How does a protein grip a surface with so few large side chains to hold? This site offered an alanine-rich helix, punctuated by glutamines and a glutamate, beside a strand with exposed backbone hydrogen-bonding groups. It belongs to an HMA domain-containing protein from the Telluria group, and the binder was a nanobody.

The target sequence, possibly one domain of that protein: MQTTVLNIVGMSDAEKAQAVAATLQAMAGVSAINITTTRGQAEIKYDGAVVSPQILADQLSRAGYPAQPEGASSGSCCGGCCGG

The starting nanobody: QVQLQESGGGSVQAGGSLKLSCAASGRTFGILSIGWFRQAPGQDREFVATIIGEHIWIYADSVKGRFTISRDNAKNTGYLQMNSLKPEDTAVYYCAADRRRPPMYGRGWAYWGQGTQVTVSS

A model of the two together, with the target as the first chain:
Amino acid sequence: MQTTVLNIVGMSDAEKAQAVAATLQAMAGVSAINITTTRGQAEIKYDGAVVSPQILADQLSRAGYPAQPEGASSGSCCGGCCGG
Amino acid sequence: QVQLQESGGGSVQAGGSLKLSCAASGRTFGILSIGWFRQAPGQDREFVATIIGEHIWIYADSVKGRFTISRDNAKNTGYLQMNSLKPEDTAVYYCAADRRRPPMYGRGWAYWGQGTQVTVSS
């Protein structure tokens, strides 16, 4: 299991946080979701063989919650997987 | 058909810790969501934390890193471990539960406890 933190735009209250959690839980490979409401962050435990931080962020963006993995801005590499 | 009873409240000095419990009784099968809310004098009831199933945690920013919500399904009991308490945490803490997923804030929660007082003095 690996952990990533997503920064999510538009998640400003508990109702939106619950909708984000529901979106993520529906995805294969997600095992745990920890959300802090007003900061717009989700900490996600996932199976790196099934899903990636970028896939998670893309799905949230499609659901109306633009998202990106924290720390991606410095040329980061996910745990054992490199790519854009 | 579900009764919730909070316990573990009380008075503590700032920086201290308390662990609240929320025991569910009655027809407790199918409870999906357990949440904690608080209400300070002169303020509206404020969301604190919720645990949905066994794998989703949602925390208010004001308590993240200090409070931990958990549950024990065998005992039908939810817990709120409160560390690094501040005077601003003084409130009546309410437990809530629901069979639905995800629970809607306010009107979405079917069952409520009567509340337990937490007082943090400096």
């Amino acid at each position: 299991m690996q952990t990533t933190v997503l920064n999510i735009v538009g998640m400003s209250d508990a109702e939106k946080a619950q909708a984000v959690a529901a979106t993520l839980q529906a995805m294969a490979g997600v095992s745990a979701i920890n959300i802090t409401t007003t900061r717009g962050q989700a900490e996600i435990k996932y199976d790196g063989a099934v899903v990636s931080p970028q896939i998670l962020a893309d799905q949230l963006s499609r659901a109306g919650y633009p998202a990106q993995p924290e720390g991606a801005s410095s040329g980061s590499c996910c745990g054992g997987c490199c790519g854009g | 058909q579900v009764q919730l009873q909070e316990s573990g409240g009380g008075s503590v000095q700032a920086g201290g810790s308390l662990k609240l419990s929320c025991a569910a009784s009655g027809r407790t099968f199918g409870i999906l969501s357990i949440g904690w809310f608080r209400q300070a004098p002169g303020q509206d009831r404020e969301f604190v934390a919720t645990i949905i199933g066994e794998h989703i945690w949602i925390y208010a920013d004001s308590v993240k890193g200090r409070f931990t919500i958990s549950r024990d399904n065998a005992k039908n009991t939810g817990y709120l471990q409160m560390n690094s308490l501040k005077p601003e945490d003084t409130a009546v803490y309410y437990c809530a539960a629901d069979r639905r997923r995800p629970p809607m804030y306010g009107r979405g929660w079917a069952y409520w406890g009567q509340g337990t007082q937490v007082t943090v003095s400096s």

Numbering runs sequentially along each chain, not by an antibody scheme. The effect of each mutation was inferred from modelling, so structures and outcomes alike were computed rather than measured.

At the start, the binder's CDR2 loop paired its backbone with target Ile33, Ile35 and Thr37, while CDR3 reached the helix. Each trial was made from, and compared with, the best design so far.

## Trial 1: Positions 102 and 105

Mutating Pro102 to Ile and Tyr105 to Asn, both in CDR3, was predicted to improve binding. Proline had only grazed target Gln18, whereas isoleucine rested against Gln18 and Ala22, plausibly covering the helix better. Asn105 also sat closer to target Glu15. Both mutations were carried forward.

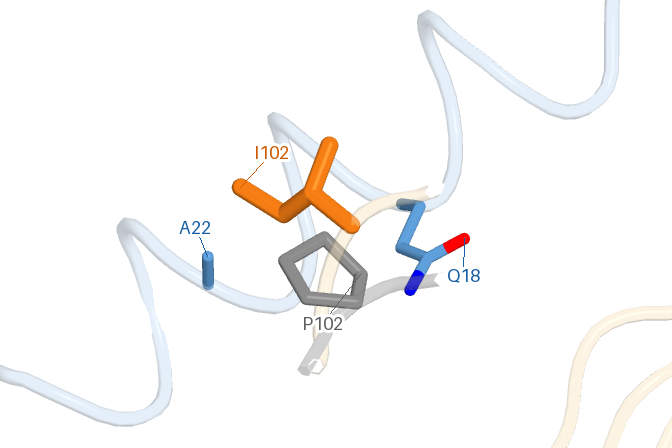
Pro102 to Ile beside target Gln18 and Ala22, with the old side chain gray, the new one orange and target residues blue. The close-ups each come from a single predicted structure, whose polar contacts are dashed; the text goes by what most predictions agree on, which may be fewer bonds.

## Trial 2: Positions 33 and 56

Ser33 to Gln in CDR1, with Ile56 to Leu in CDR2, was predicted to be severely damaging. The binder could no longer be placed reliably. Its Ser33 had skimmed target Gln18, and Ile56 had nestled against target Ala21, Gln25 and Ile33. Either added bulk or altered branching might have spoiled the fit.

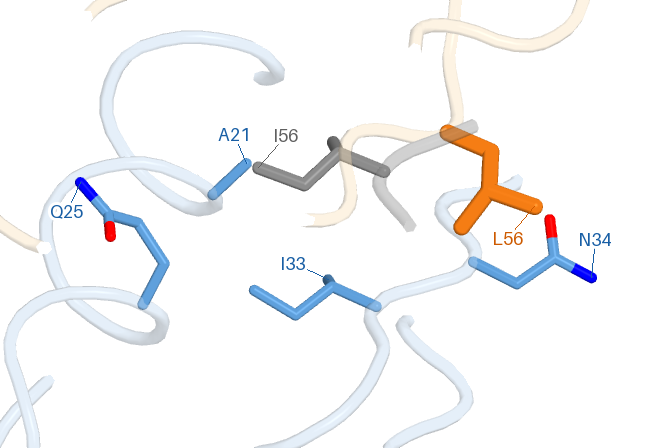
Ile56 to Leu, with target Ala21, Gln25, Ile33 and Asn34.

## Trial 3: Position 106

For Gly106 to Pro in CDR3, the predicted effect was strongly negative. Glycine had brushed target Glu15, while proline made no consistent contact. Despite gains elsewhere, binder Phe47, Ile52 and Ile58 lost their respective contacts with target Ala14, Gln18 and Ala17. Proline's rigid backbone probably shifted the binder's seating.

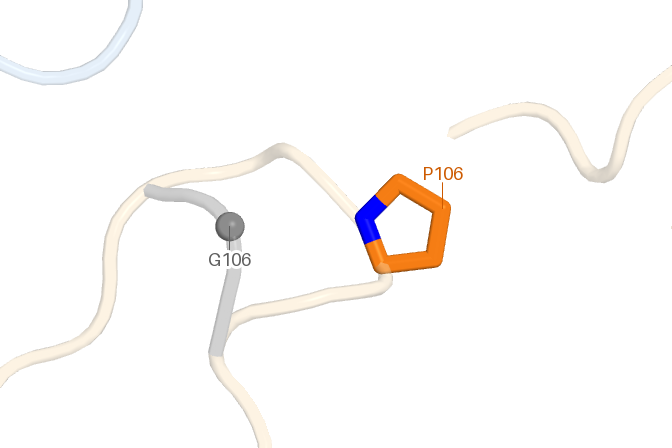
Gly106 to Pro, with the old binder laid onto the new pose and no target residue near enough to draw.

## Trial 4: Positions 52, 100 and 105

Together, Ile52 to Val, Arg100 to Trp and Asn105 to Thr were predicted to impair binding greatly. Ile52 in CDR2 had touched target Gln18, and Asn105 target Glu15, while Arg100 in CDR3 had no stable partner. No dependable pose emerged, leaving the cause unresolved.

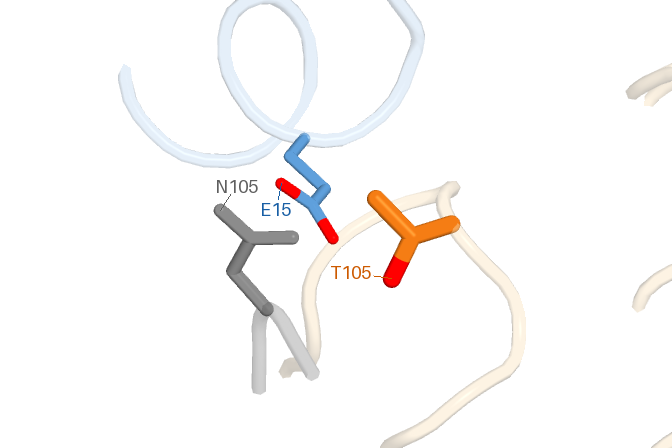
Asn105 to Thr near target Glu15, with the variant laid onto the earlier pose.

## Trial 5: Positions 33, 58 and 59

Ser33 to Phe, Ile58 to Leu and Tyr59 to His were predicted to destabilize the complex severely. In CDR2, Ile58 had fitted between the target's helix and strand, against Ala17, Gln18 and Ile35, and Tyr59 had made backbone bonds to target Ile35 and Thr37. With the new arrangement uncertain, no single mutation could be blamed.

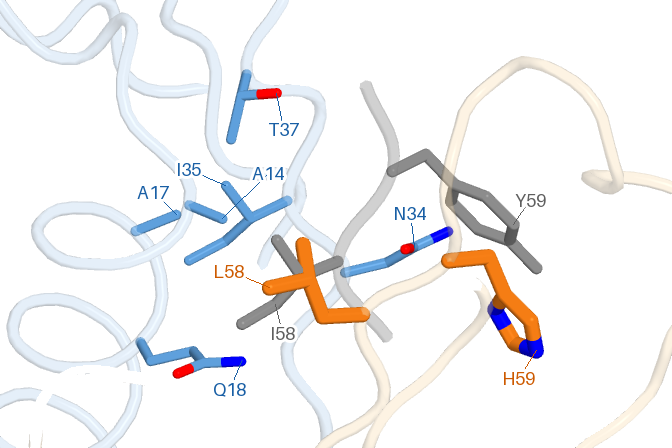
Ile58 to Leu and Tyr59 to His, with target Ala14, Ala17, Gln18, Asn34, Ile35 and Thr37.

## Trial 6: Positions 58 and 101

The predicted effect of Ile58 to Tyr with Arg101 to Met was sharply negative. Again, no trustworthy pose was found. Tyrosine may have overfilled the space between helix and strand, although methionine also removed the CDR3 arginine side chain that had hydrogen-bonded to target Gln25.

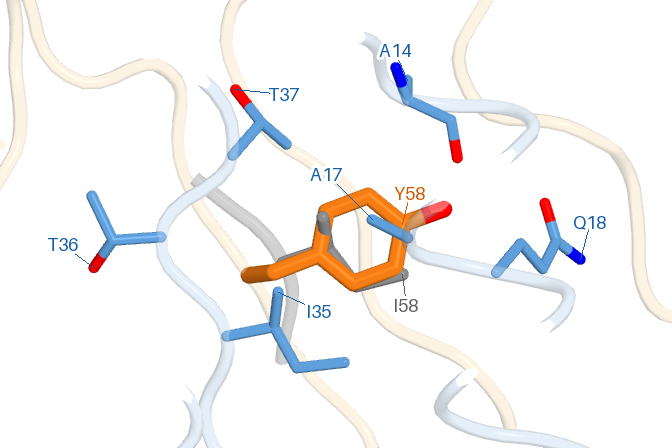
Ile58 to Tyr, laid onto the earlier pose, among target Ala14, Ala17, Gln18, Ile35, Thr36 and Thr37.

## Trial 7: Positions 55 and 105

His55 to Asn in CDR2, with Asn105 back to Tyr, was predicted to be tolerated, with little net change. Asn55 kept the backbone bond to target Ile33, added a hydrogen bond to the target's Ser31 backbone and touched its Ala32. Tyr105, like asparagine, lay against target Glu15. Neither mutation was retained here.

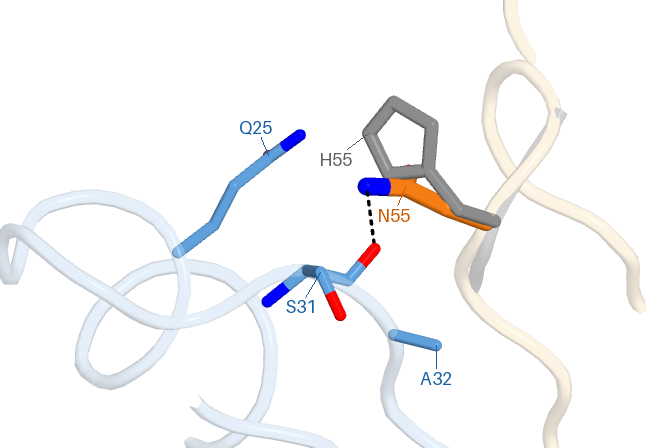
His55 to Asn, with target Gln25, Ser31 and Ala32.

## Trial 8: Positions 55, 101 and 104

Combining His55 to Asn, Arg101 to Phe and Met104 to Ser was predicted to stabilize the complex. Phe101 traded arginine's hydrogen bonds for a ring lying across target Ala21, Ala22 and Gln25, a natural match for small methyl groups. Asn55 now hydrogen-bonded to target Gln25 as well as Ser31. In CDR3, Ser104 met target Glu15 more closely than methionine had. All three were carried forward, sharing the credit.

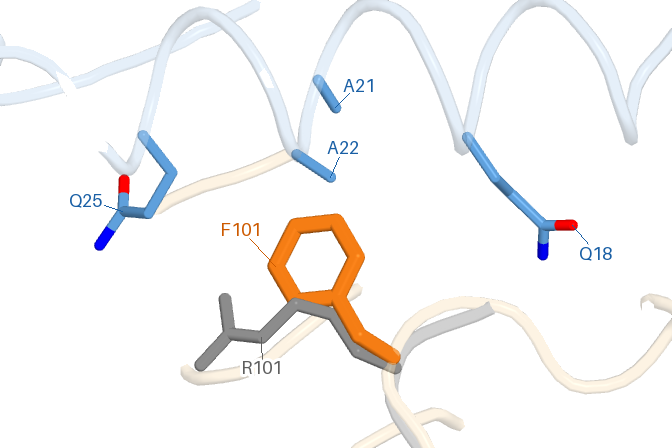
Arg101 to Phe, with target Gln18, Ala21, Ala22 and Gln25.

## Trial 9: Position 105

On its own, Asn105 to Arg was predicted to be advantageous. Asparagine by now made only glancing contact with target Glu15, whereas the long, positively charged arginine formed a salt bridge with it. That charge pairing likely explained the gain, and Arg105 was kept.

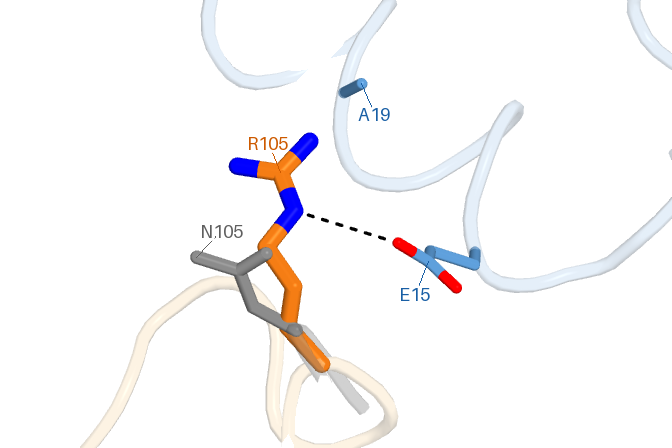
Asn105 to Arg, with target Glu15 and Ala19.

## Trial 10: Position 104

Ser104 to Phe was predicted to impair binding. In the best design so far, serine hydrogen-bonded to target Gln18. The ring instead touched target Ala14, Glu15 and Gln18, and the binder's Arg105 salt bridge disappeared. Broader contact apparently did not repay the lost polar interactions.

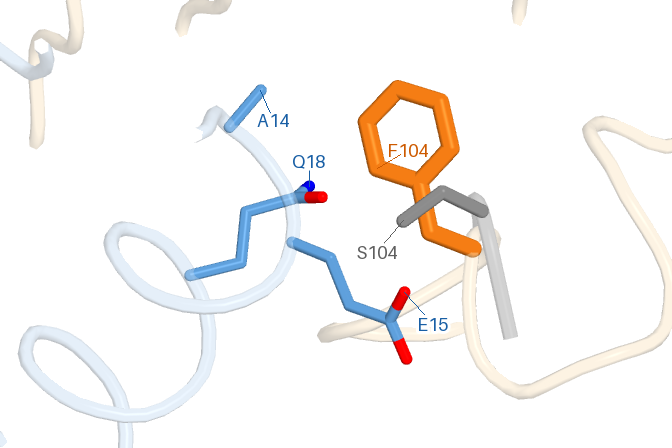
Ser104 to Phe, with target Ala14, Glu15 and Gln18.

## Trial 11: Position 58

Ile58 to Phe was predicted to be highly damaging. This mutation alone left the binder without a reliable placement, suggesting that the space bounded by target Ala17, Gln18 and Ile35 could not accept an aromatic ring.

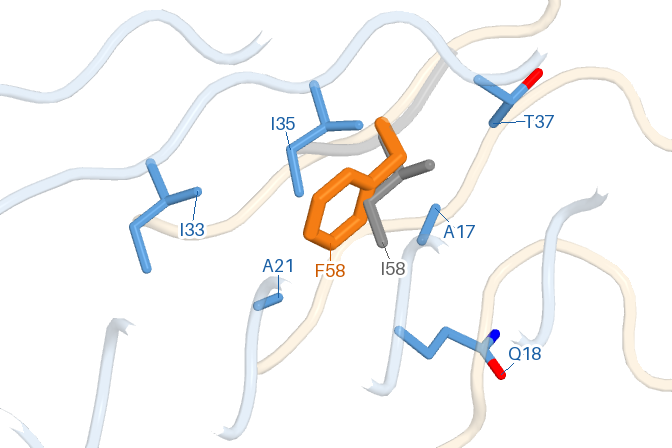
Ile58 to Phe, laid onto the earlier pose, among target Ala17, Gln18, Ala21, Ile33, Ile35 and Thr37.

## Trial 12: Positions 59 and 104

For Tyr59 to Arg with Ser104 to Gly, the predicted effect was negative. Arg59 preserved the backbone pairing and hydrogen-bonded to target Asn34, but the binder's framework Lys64 lost its own bond there and lay near the like-charged target Arg39. Glycine gave up serine's bond to target Gln18. Either change could have contributed.

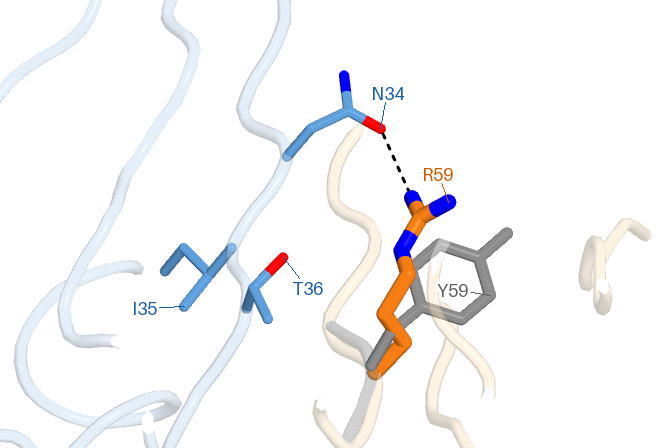
Tyr59 to Arg, with target Asn34, Ile35 and Thr36.

## Trial 13: Position 56

Shortening Ile56 to Val left predicted binding about the same. Valine still touched target Ile33 but no longer reached Ala21 or Gln25, suggesting that those contacts were dispensable, or offset by a new backbone bond from binder Ser104 to target Gln18. Isoleucine stayed.

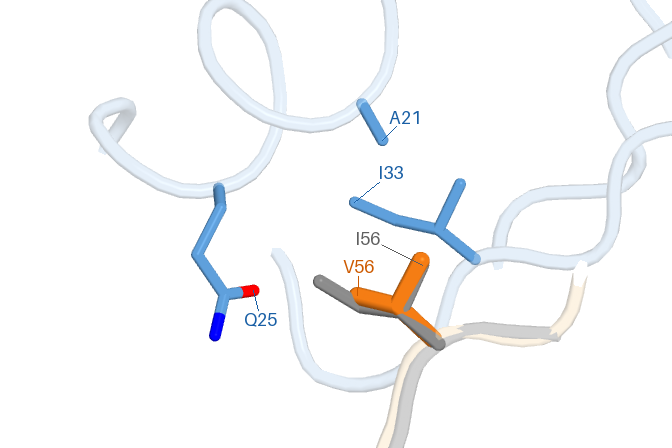
Ile56 to Val, with target Ala21, Gln25 and Ile33.

## Trial 14: Position 55

Asn55 to Tyr was predicted to be neutral. Tyrosine exchanged the hydrogen bonds to target Gln25 and Ser31 for contact with Ala32, while the backbone bond to target Ile33 persisted. That bond perhaps mattered more than the side chain. Asparagine remained.

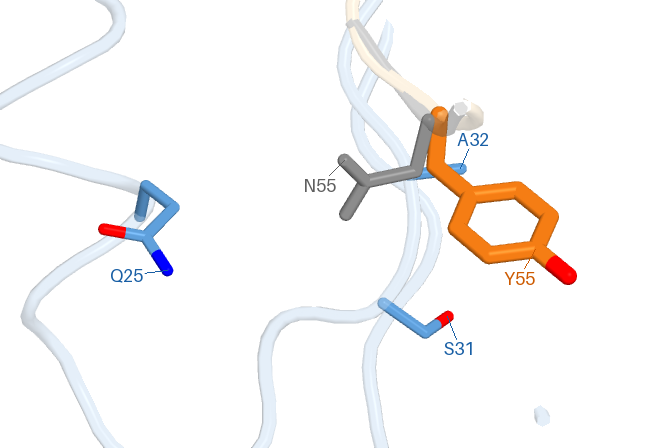
Asn55 to Tyr, with target Gln25, Ser31 and Ala32.

## Trial 15: Positions 102 and 105

Ile102 to Val together with Arg105 to Ile was predicted to destabilize the complex greatly. Isoleucine at 102 had covered target Gln18 and Ala19, but valine scarcely reached Gln18. The salt bridge to target Glu15 vanished, as did binder Ser104's hydrogen bond, so CDR3 seemed to loosen at several points.

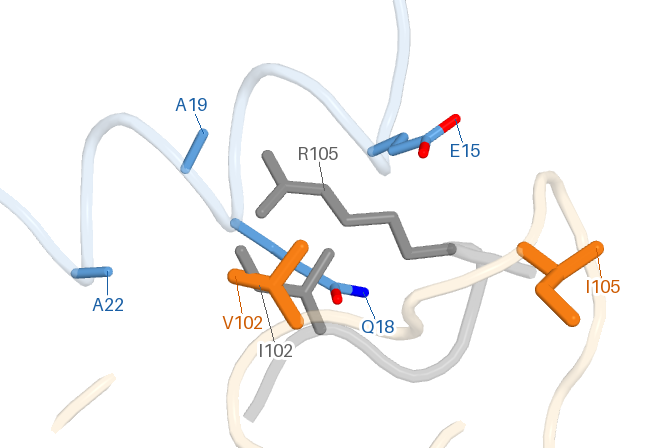
Ile102 to Val and Arg105 to Ile, with target Glu15, Gln18, Ala19 and Ala22.

## Trial 16: Positions 101 and 102

Phe101 to Pro and Ile102 to Pro were predicted to impair binding severely. Position 101 lost its hold on the helix, and Pro102 retained only target Gln18. The polar links from binder Ser104 and Arg105 also broke, possibly because consecutive prolines reshaped the loop.

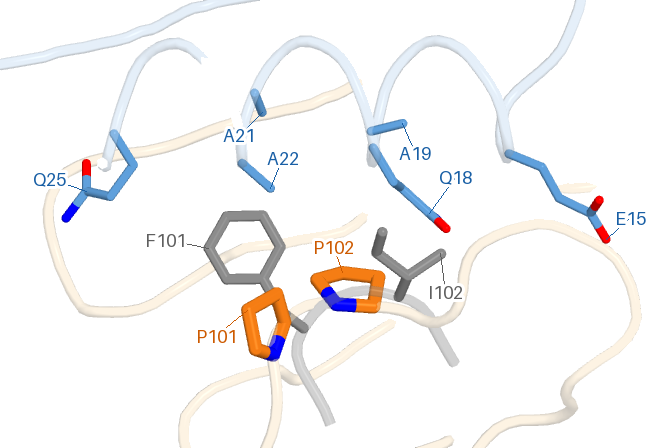
Phe101 to Pro and Ile102 to Pro, with target Glu15, Gln18, Ala19, Ala21, Ala22 and Gln25.

## What the target asks of a binder

The best design overall came from trial 9, combining Asn55, Phe101, Ile102, Ser104 and Arg105. It was predicted to bind far better than the start, with a confidently modelled interface.

Its sequence: QVQLQESGGGSVQAGGSLKLSCAASGRTFGILSIGWFRQAPGQDREFVATIIGENIWIYADSVKGRFTISRDNAKNTGYLQMNSLKPEDTAVYYCAADRRFIPSRGRGWAYWGQGTQVTVSS

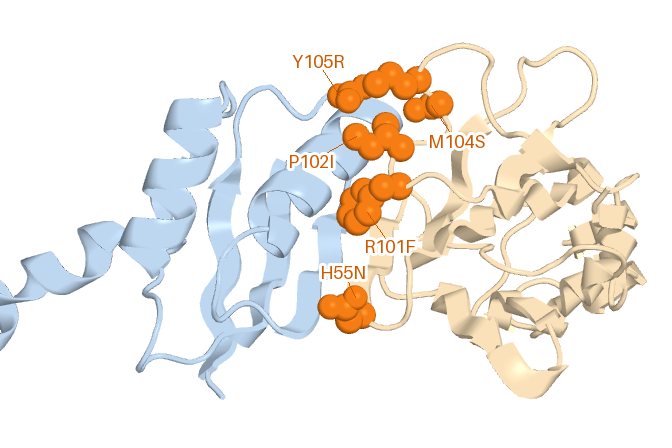
The final complex, with the target pale blue, the binder pale orange and side chains that differ from the start as orange spheres.

Along the target's strand, the predictions favored backbone pairing through binder positions 55, 57 and 59, flanked by framework Asp61 bridging to target Arg39 and Lys64 bonding to target Asn34. Between strand and helix they favored isoleucine at 58, while 56 accepted isoleucine or valine, and 55 asparagine or tyrosine.

Along the helix, they favored hydrophobic cover from binder Phe101 and Ile102, a small polar residue at 104 for target Gln18, and a positive charge at 105 for target Glu15. They argued against aromatic rings at 58 or 104, proline at 106, and paired prolines at 101 and 102.